The starting design is a 93-residue minibinder against an HTH-type transcriptional regulator from Candidatus Altarchaeota. Every structure here is predicted, and every binding outcome is inferred from those models without measurement.

Target sequence: MGKYNILNILNFQKKINIKKMEAIEEEFTEFFKILAKTYNVGDLQATVLSILYLEPKDMAMEEITEKTGYSLASISNTMKMLVALGIVRRVKKPGTKKVFFYMEKDLMRLNKNKIKAAYEHIIEPGKQMLPKIIEKYRNKVTDEKSKKKLMIIENYYFQMIQFDELLREMDKRLEQMSAENIKRLNI

Starting binder: MVIYFIKFDIIEHEAKKSKKAKKKGKKQAKEFFKALQKEAKSYRKALKKELKKLKKAGKGNSEEGKRVKQSIKDVKLFVKYAKFLDEQFMSSS

Backbone model:
Amino acid sequence: MGKYNILNILNFQKKINIKKMEAIEEEFTEFFKILAKTYNVGDLQATVLSILYLEPKDMAMEEITEKTGYSLASISNTMKMLVALGIVRRVKKPGTKKVFFYMEKDLMRLNKNKIKAAYEHIIEPGKQMLPKIIEKYRNKVTDEKSKKKLMIIENYYFQMIQFDELLREMDKRLEQMSAENIKRLNI
Amino acid sequence: MVIYFIKFDIIEHEAKKSKKAKKKGKKQAKEFFKALQKEAKSYRKALKKELKKLKKAGKGNSEEGKRVKQSIKDVKLFVKYAKFLDEQFMSSS
Repeated sequence: MGKYNILNILNFQKKINIKKMEAIEEEFTEFFKILAKTYNVGDLQATVLSILYLEPKDMAMEEITEKTGYSLASISNTMKMLVALGIVRRVKKPGTKKVFFYMEKDLMRLNKNKIKAAYEHIIEPGKQMLPKIIEKYRNKVTDEKSKKKLMIIENYYFQMIQFDELLREMDKRLEQMSAENIKRLNI
Repeated sequence: MVIYFIKFDIIEHEAKKSKKAKKKGKKQAKEFFKALQKEAKSYRKALKKELKKLKKAGKGNSEEGKRVKQSIKDVKLFVKYAKFLDEQFMSSS
């Protein structure tokens, strides 16, 4: 008669709840699907993002498949894409072969990471290379076609500098918004 | 706004797979930037209307007024940023 105590009941209910979405997760997912439909983002991606965003800890691939009801193959492919895009982080834990995933909760930081990548891979290489190319050929181009090509390169460089200023302004604003969000959480 | 940038990232990822996928991705990105501009225009209009109400009440320089002014600036900045992403994508070969 002592088989069922409150701890055993709570543990059993935890196991059952792992297999499907909680009511709050379902409601947030339906909201997020409405937003996603406006931008033609599929239900699979929207559901996965919603569940991961709400999960305070990392989540195993098996748990994602159980909560969403999508196939393991579909979830695996989606997670590979989301990790490649930097939206979701893959977490490997000692003592298991399972792969876990975590989504950043500060949405401003997700945007900052995209700006950082654009700066490192696009803007910074242009700032290092284009002044050297322009200087090298300034006195070497003699025909009108080559002079026009150099002018186009110079104009591209000036536009890149304007965009660098825009990216810096955006980054600064995102940092301020992130700090505001952290402050609200502490109040 | 976050769902917009996630979708744009997906478009960029898919576009790298083939020449046909790149053409489709450019069309999709153009459509999403157009939708962003329309939503931003509508939102800025509502914010300007709210700011006008606050100014009539003598609250243009209140905390509420400052927040509305900043929101108008933020929408402009985010649209400029989205335009850059669209132009970078459109110019890729």

Three binder helices meet the target. Helix 1 rests on nonpolar target residues including Phe32, Met81, Ile87 and Leu107, and forms salt bridges with target Lys114. Helix 2 meets target Tyr39, while helix 3 follows the target from Phe163 to Met177. Each candidate is made from, and compared with, the best design so far, called the parent.

## Candidate 1: Y81N

Binder Tyr81, in helix 3, lies against target Ile115, Leu167 and Met170. Following Y81N, the predicted complex is less stable. No reliable pose emerges; small, polar asparagine probably covers this hydrophobic patch poorly. Tyr81 stays.

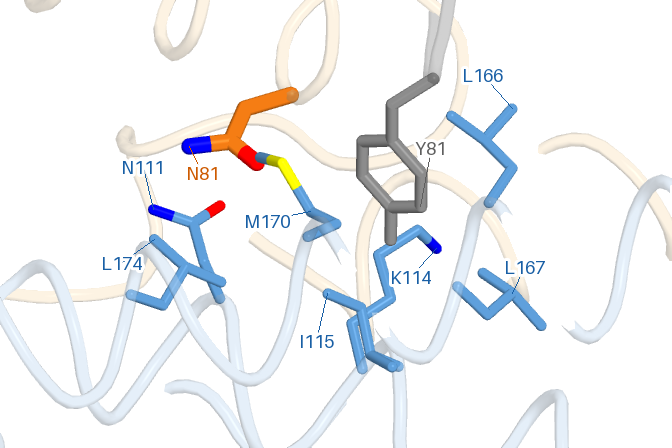
Y81N overlaid on the parent's pose, with the old side chain gray, the new one orange and target residues, including Ile115, Leu167 and Met170, blue. In every panel, a dashed line is a polar contact in that particular model; the discussion ignores those that don't recur across predictions.

## Candidate 2: D9F+Y81W

Binder Asp9, in helix 1, touches target Leu85 and pairs with target Lys114; binder Tyr81 sits as before. D9F+Y81W is expected to strengthen the complex, and becomes the parent. Phe9 gives up the salt bridge but reaches target Leu110, as does binder Ile6. Trp81 keeps the tyrosine's partners, adds target Lys114 and hydrogen-bonds to target Asn111. Broader packing may explain the gain, though neither substitution is isolated.

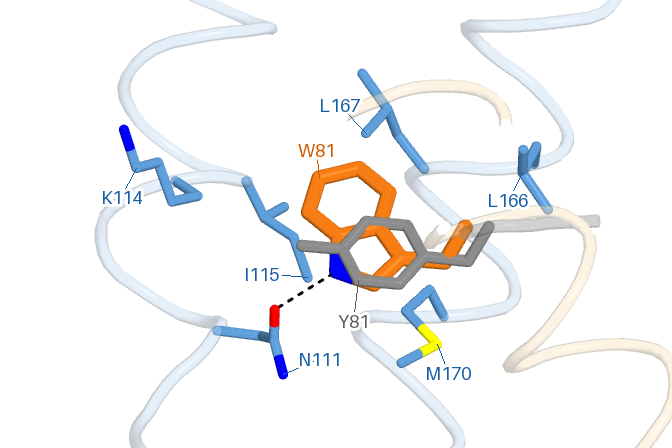
Y81W among target Asn111, Lys114, Ile115, Leu167 and Met170.

## Candidate 3: Q28E

Binder Gln28, in helix 2, grazes target Asn40. Predicted binding improves with Q28E, which is carried forward. Glu28 is just as peripheral, and binder Lys7 loses its packing against Asn40, so the contacts do not explain the gain.

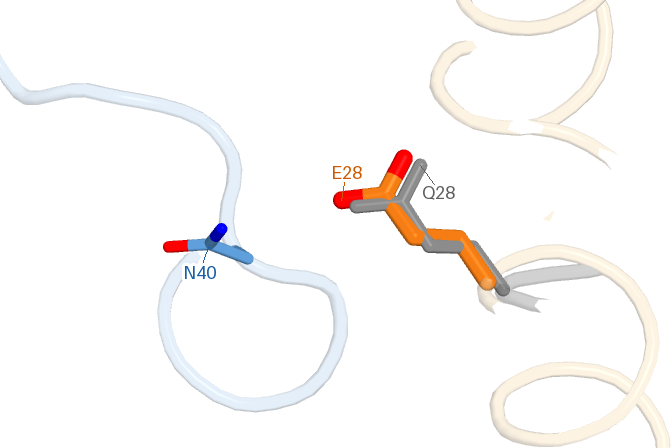
Q28E beside target Asn40.

## Candidate 4: F9M

Binder Phe9 sits among target Leu85, Leu110 and Lys114. Once F9M is introduced, modelled binding becomes far weaker. Met9 keeps both leucines but loses Lys114. Elsewhere, binder Phe78 loses target Leu174, while binder Lys7 regains target Asn40. A flat ring may fill this site better than a flexible chain, and Phe9 stays.

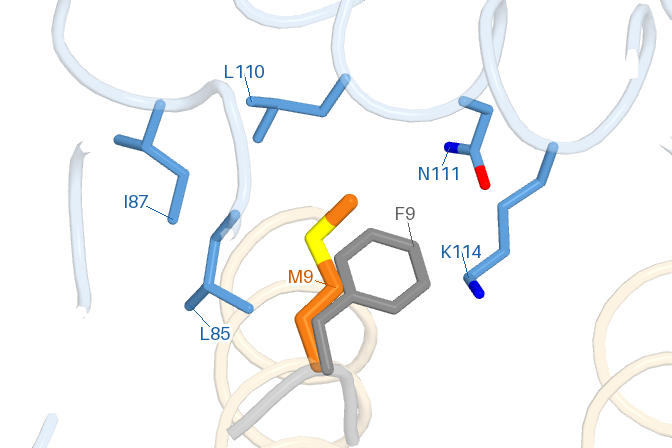
F9M near target Leu85, Leu110 and Lys114.

## Candidate 5: E39L

Binder Glu39, in helix 2, hydrogen-bonds to target Tyr39. Following E39L, the computed complex is much less stable, and the parent stands. The pose is uncertain, but leucine cannot form that hydrogen bond, a plausible cause.

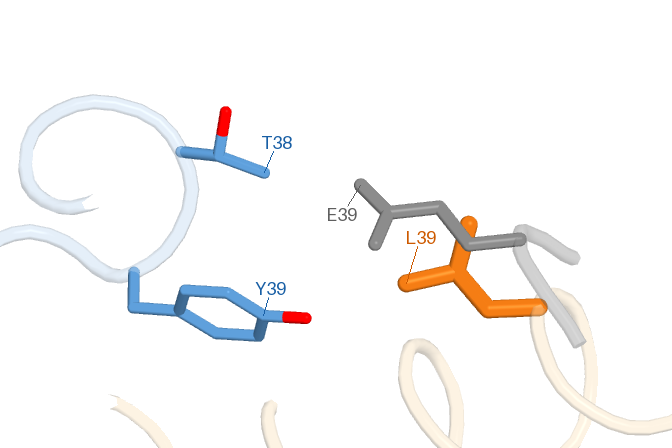
E39L beside target Thr38 and Tyr39.

## Candidate 6: E14G

Binder Glu14, in helix 1, only brushes target Met81. E14G is expected to weaken the complex greatly, and is dropped. The binder cannot be placed reliably. So slight a contact explains little; glycine may instead destabilize the helix.

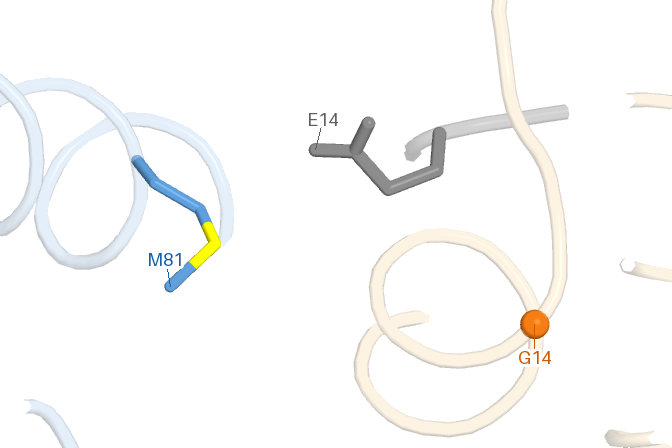
E14G overlaid on the parent's pose near target Met81.

## Candidate 7: F5T

Binder Phe5, in helix 1, leans on target Asn111. In predicted binding, the F5T variant is severely impaired, so Phe5 stays. There is no dependable pose; threonine's shorter reach and lower helix preference could both contribute.

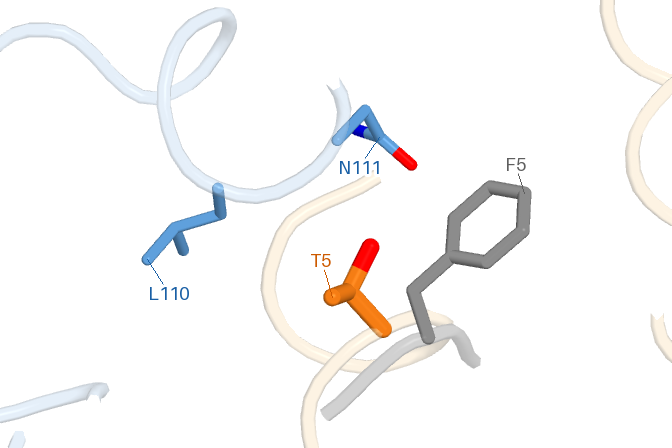
F5T beside target Leu110 and Asn111.

## Candidate 8: F78K

Binder Phe78, in helix 3, covers target Met170, Leu174 and Met177. With F78K, the design is predicted to bind far more weakly, and is discarded. Its placement is unresolved, but burying a charge among these nonpolar side chains is probably costly.

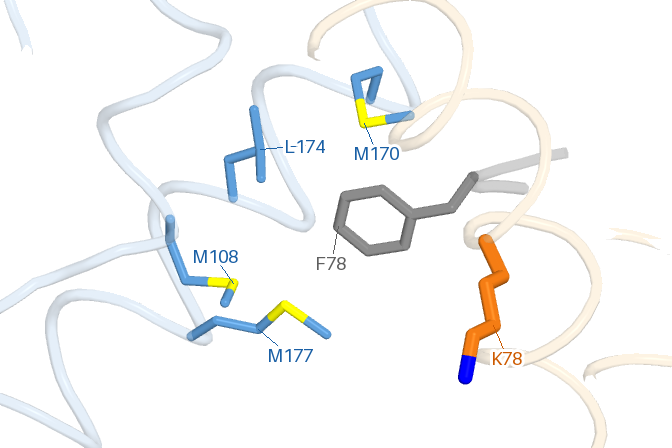
F78K overlaid on the parent's pose among target Met108, Met170, Leu174 and Met177.

## Candidate 9: D74Q+F84A

In helix 3, binder Asp74 forms a salt bridge with target Arg173 and touches target Met177, while binder Phe84 meets target Phe163. Following D74Q+F84A, the modelled complex is far less stable, and the parent stands. No trustworthy pose results. Losing the charge pair, the aromatic contact or both could be responsible.

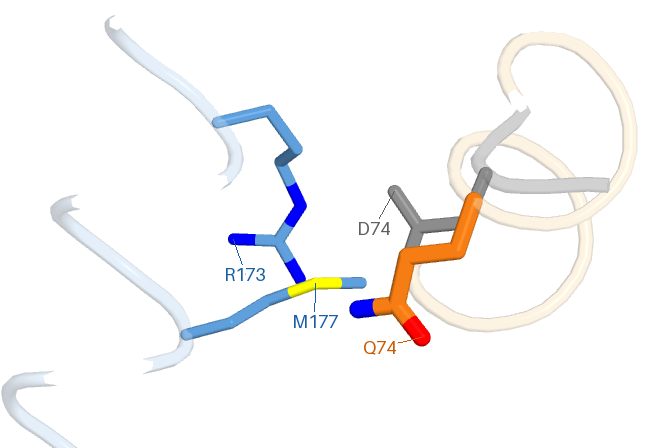
D74Q overlaid on the parent's pose beside target Arg173 and Met177.

## Candidate 10: H13Y

Binder His13, in helix 1, contacts target Met81 and Leu85. H13Y is expected to strengthen the complex, and joins the parent. Tyr13 lies against target Met81 and Ala84, suggesting that the larger ring covers this nonpolar surface better.

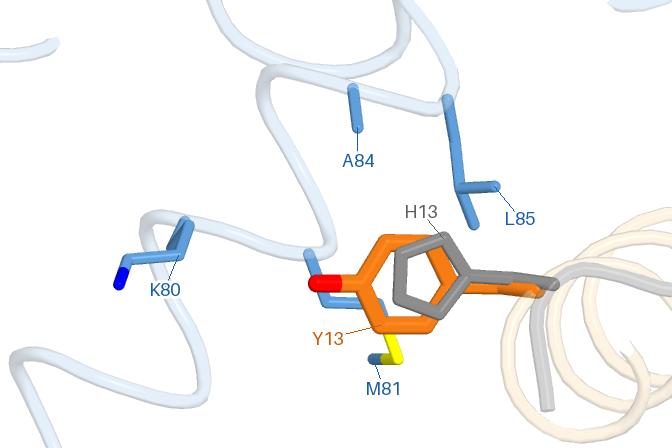
H13Y near target Met81, Ala84 and Leu85.

## Candidate 11: E12D+Y13H

Binder Glu12 forms a salt bridge with target Lys114, and neighbouring Tyr13 covers target Met81 and Ala84. Computed binding is badly impaired in E12D+Y13H, which is dropped. The pose is uncertain. Histidine reverses the previous gain, and the shorter aspartate may struggle to reach Lys114, though its separate effect is unknown.

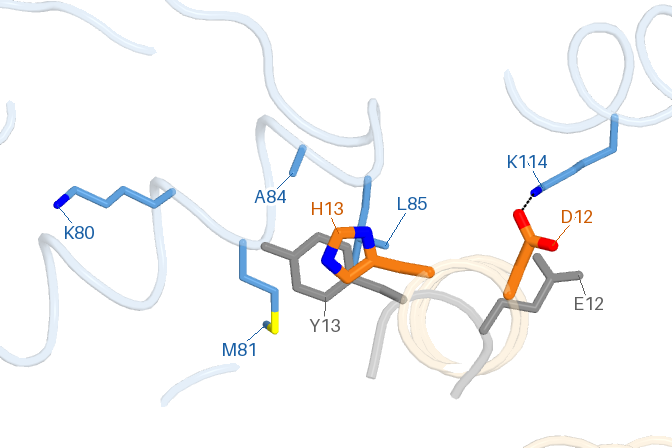
E12D+Y13H with target Met81, Ala84, Leu85 and Lys114.

## Candidate 12: F5L+F32Y

Binder Phe5 rests on target Asn111; binder Phe32, in helix 2, meets target Tyr39 and Asn40. Once F5L+F32Y is introduced, predicted binding weakens, so neither is kept. Leu5 scarcely reaches Asn111. Tyr32 stays against target Tyr39 and hydrogen-bonds to its backbone, but leaves Asn40. Binder Ile6 gains target Leu49, while binder Phe78 loses target Met170, Leu174 and Met177. The lost packing may outweigh the additions, with either substitution potentially responsible.

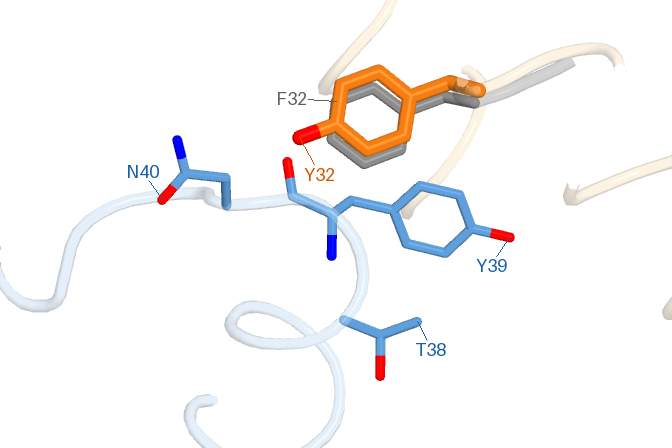
F32Y beside target Thr38, Tyr39 and Asn40.

## Candidate 13: F32V

Binder Phe32, still against target Tyr39 and Asn40, now changes alone. Following F32V, the predicted complex is more stable, giving a new parent. Val32 keeps Tyr39, and binder Ala35 and Glu39 now also pack against that ring. The smaller side chain may let helix 2 settle closer.

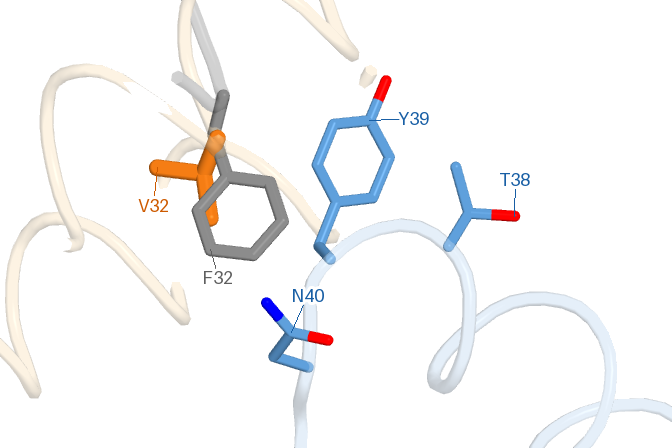
F32V beside target Thr38, Tyr39 and Asn40.

## Candidate 14: V32L+L85A

Binder Val32 touches target Tyr39, and binder Leu85, in helix 3, touches target Lys114. V32L+L85A is expected to weaken the complex sharply, and is rejected. Leu32 retains Tyr39, but Ala85 has no consistent partner and binder Ile3 loses target Ala36. New contacts with target Leu49, Phe163 and Arg173 apparently do not compensate. Lost cover over Lys114 or crowding by Leu32 could contribute.

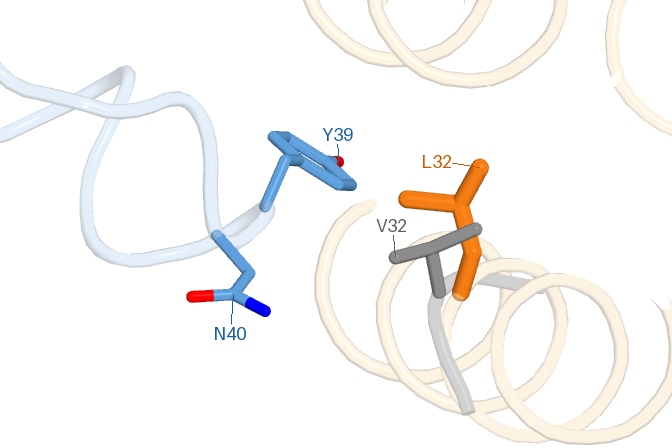
V32L near target Tyr39 and Asn40.

## Candidate 15: E39R+F78G

Binder Glu39 hydrogen-bonds to and lies against target Tyr39; binder Phe78 covers target Met170, Leu174 and Met177. Modelled binding is greatly impaired in E39R+F78G, so the parent remains. No clear pose emerges. Arginine reverses a charge, while glycine removes a ring and may loosen helix 3; their effects cannot be separated.

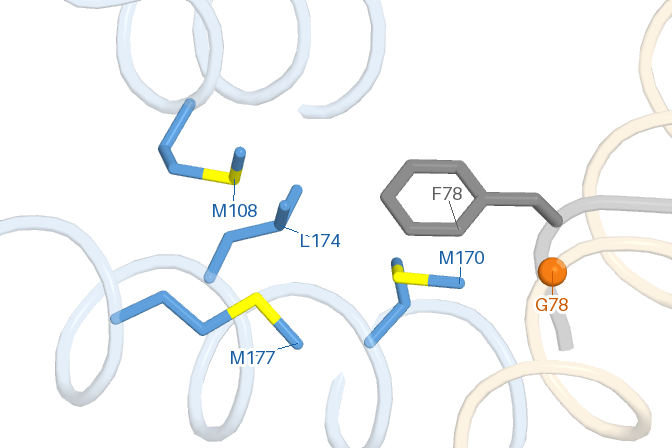
F78G among target Met108, Met170, Leu174 and Met177.

## Candidate 16: E28L+V32A

Binder Glu28 skims target Asn40, and binder Val32 rests on target Tyr39. With E28L+V32A, predicted binding is neither clearly tighter nor weaker, and the parent is retained. Leu28 makes no lasting contact, and Ala32 hardly reaches Tyr39. Direct packing from binder position 32 may matter little, unless the substitutions offset each other.

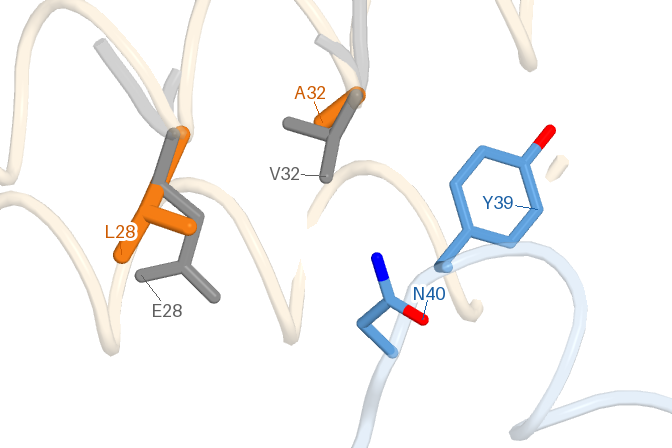
E28L+V32A near target Tyr39 and Asn40.

## Candidate 17: K7Q

Binder Lys7, in helix 1, lies along target Tyr39, Asn40 and Val41 and hydrogen-bonds to the Asn40 backbone. Following K7Q, the computed complex is far less stable, so Lys7 stays. The pose is unreliable; shorter, neutral glutamine probably engages this loop less well.

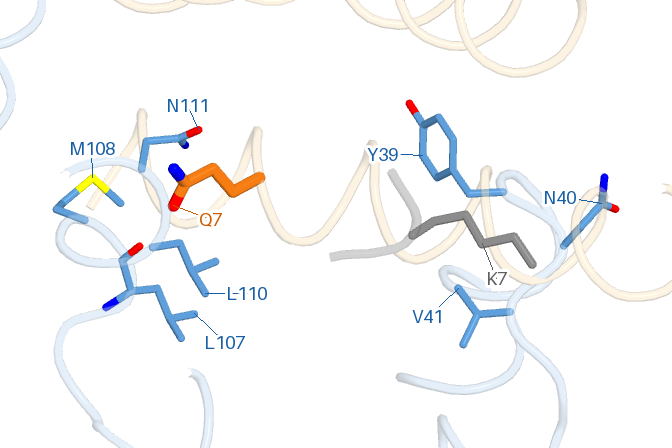
K7Q overlaid on the parent's pose, with target residues including Tyr39, Asn40 and Val41.

## Candidate 18: E31I

Binder Glu31, in helix 2, has only glancing contact with target Asn40. E31I is expected to leave the complex about as stable, and is not adopted. Ile31 finds no consistent partner, although binder Trp81 gains target Phe163. The substituted position appears peripheral.

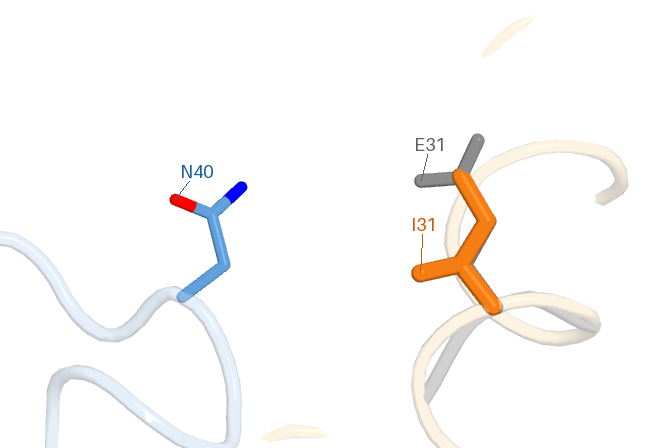
E31I beside target Asn40.

## The resulting design

Candidate 13 is the best overall. It carries D9F+H13Y+Q28E+F32V+Y81W, has a confidently modelled interface and is predicted to bind far better than the start.

Final binder: MVIYFIKFFIIEYEAKKSKKAKKKGKKEAKEVFKALQKEAKSYRKALKKELKKLKKAGKGNSEEGKRVKQSIKDVKLFVKWAKFLDEQFMSSS

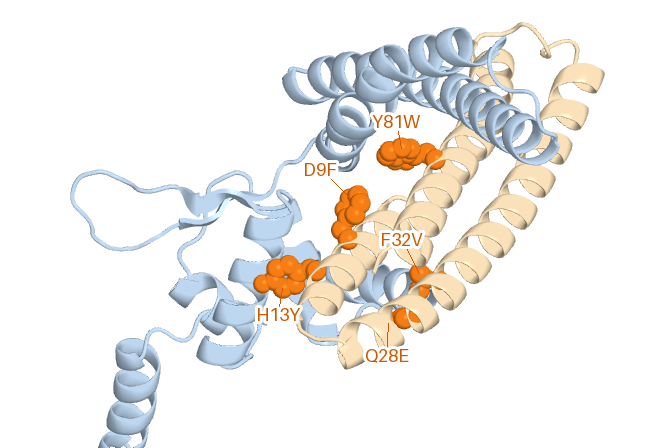
The whole final complex, with the target pale blue, the binder pale orange and side chains that differ from the start as orange spheres.

The predictions favor aromatic side chains on binder helices 1 and 3: Phe5 against target Asn111, Phe9 by target Leu110 and Lys114, Tyr13 over target Met81, Phe78 on the target's Met170, Leu174 and Met177, and Trp81 spanning target Asn111 and the hydrophobic patch beside it. They also favor keeping polar partners, namely binder Lys7 for the target's Asn40 backbone and binder Glu39 for target Tyr39. Support for the binder's acidic Glu12 and Asp74 and nonpolar Phe84 and Leu85 is less direct, since they change only in paired substitutions.

On binder helix 2, compact valine is preferred to phenylalanine at position 32, glutamate is preferred to glutamine at 28 for unclear reasons, and position 31 tolerates isoleucine. The models argue against shrinking the key rings, placing charge in the methionine-rich patch, removing the hydrogen bonds around target Tyr39 and Asn40, and putting glycine into the interface helices.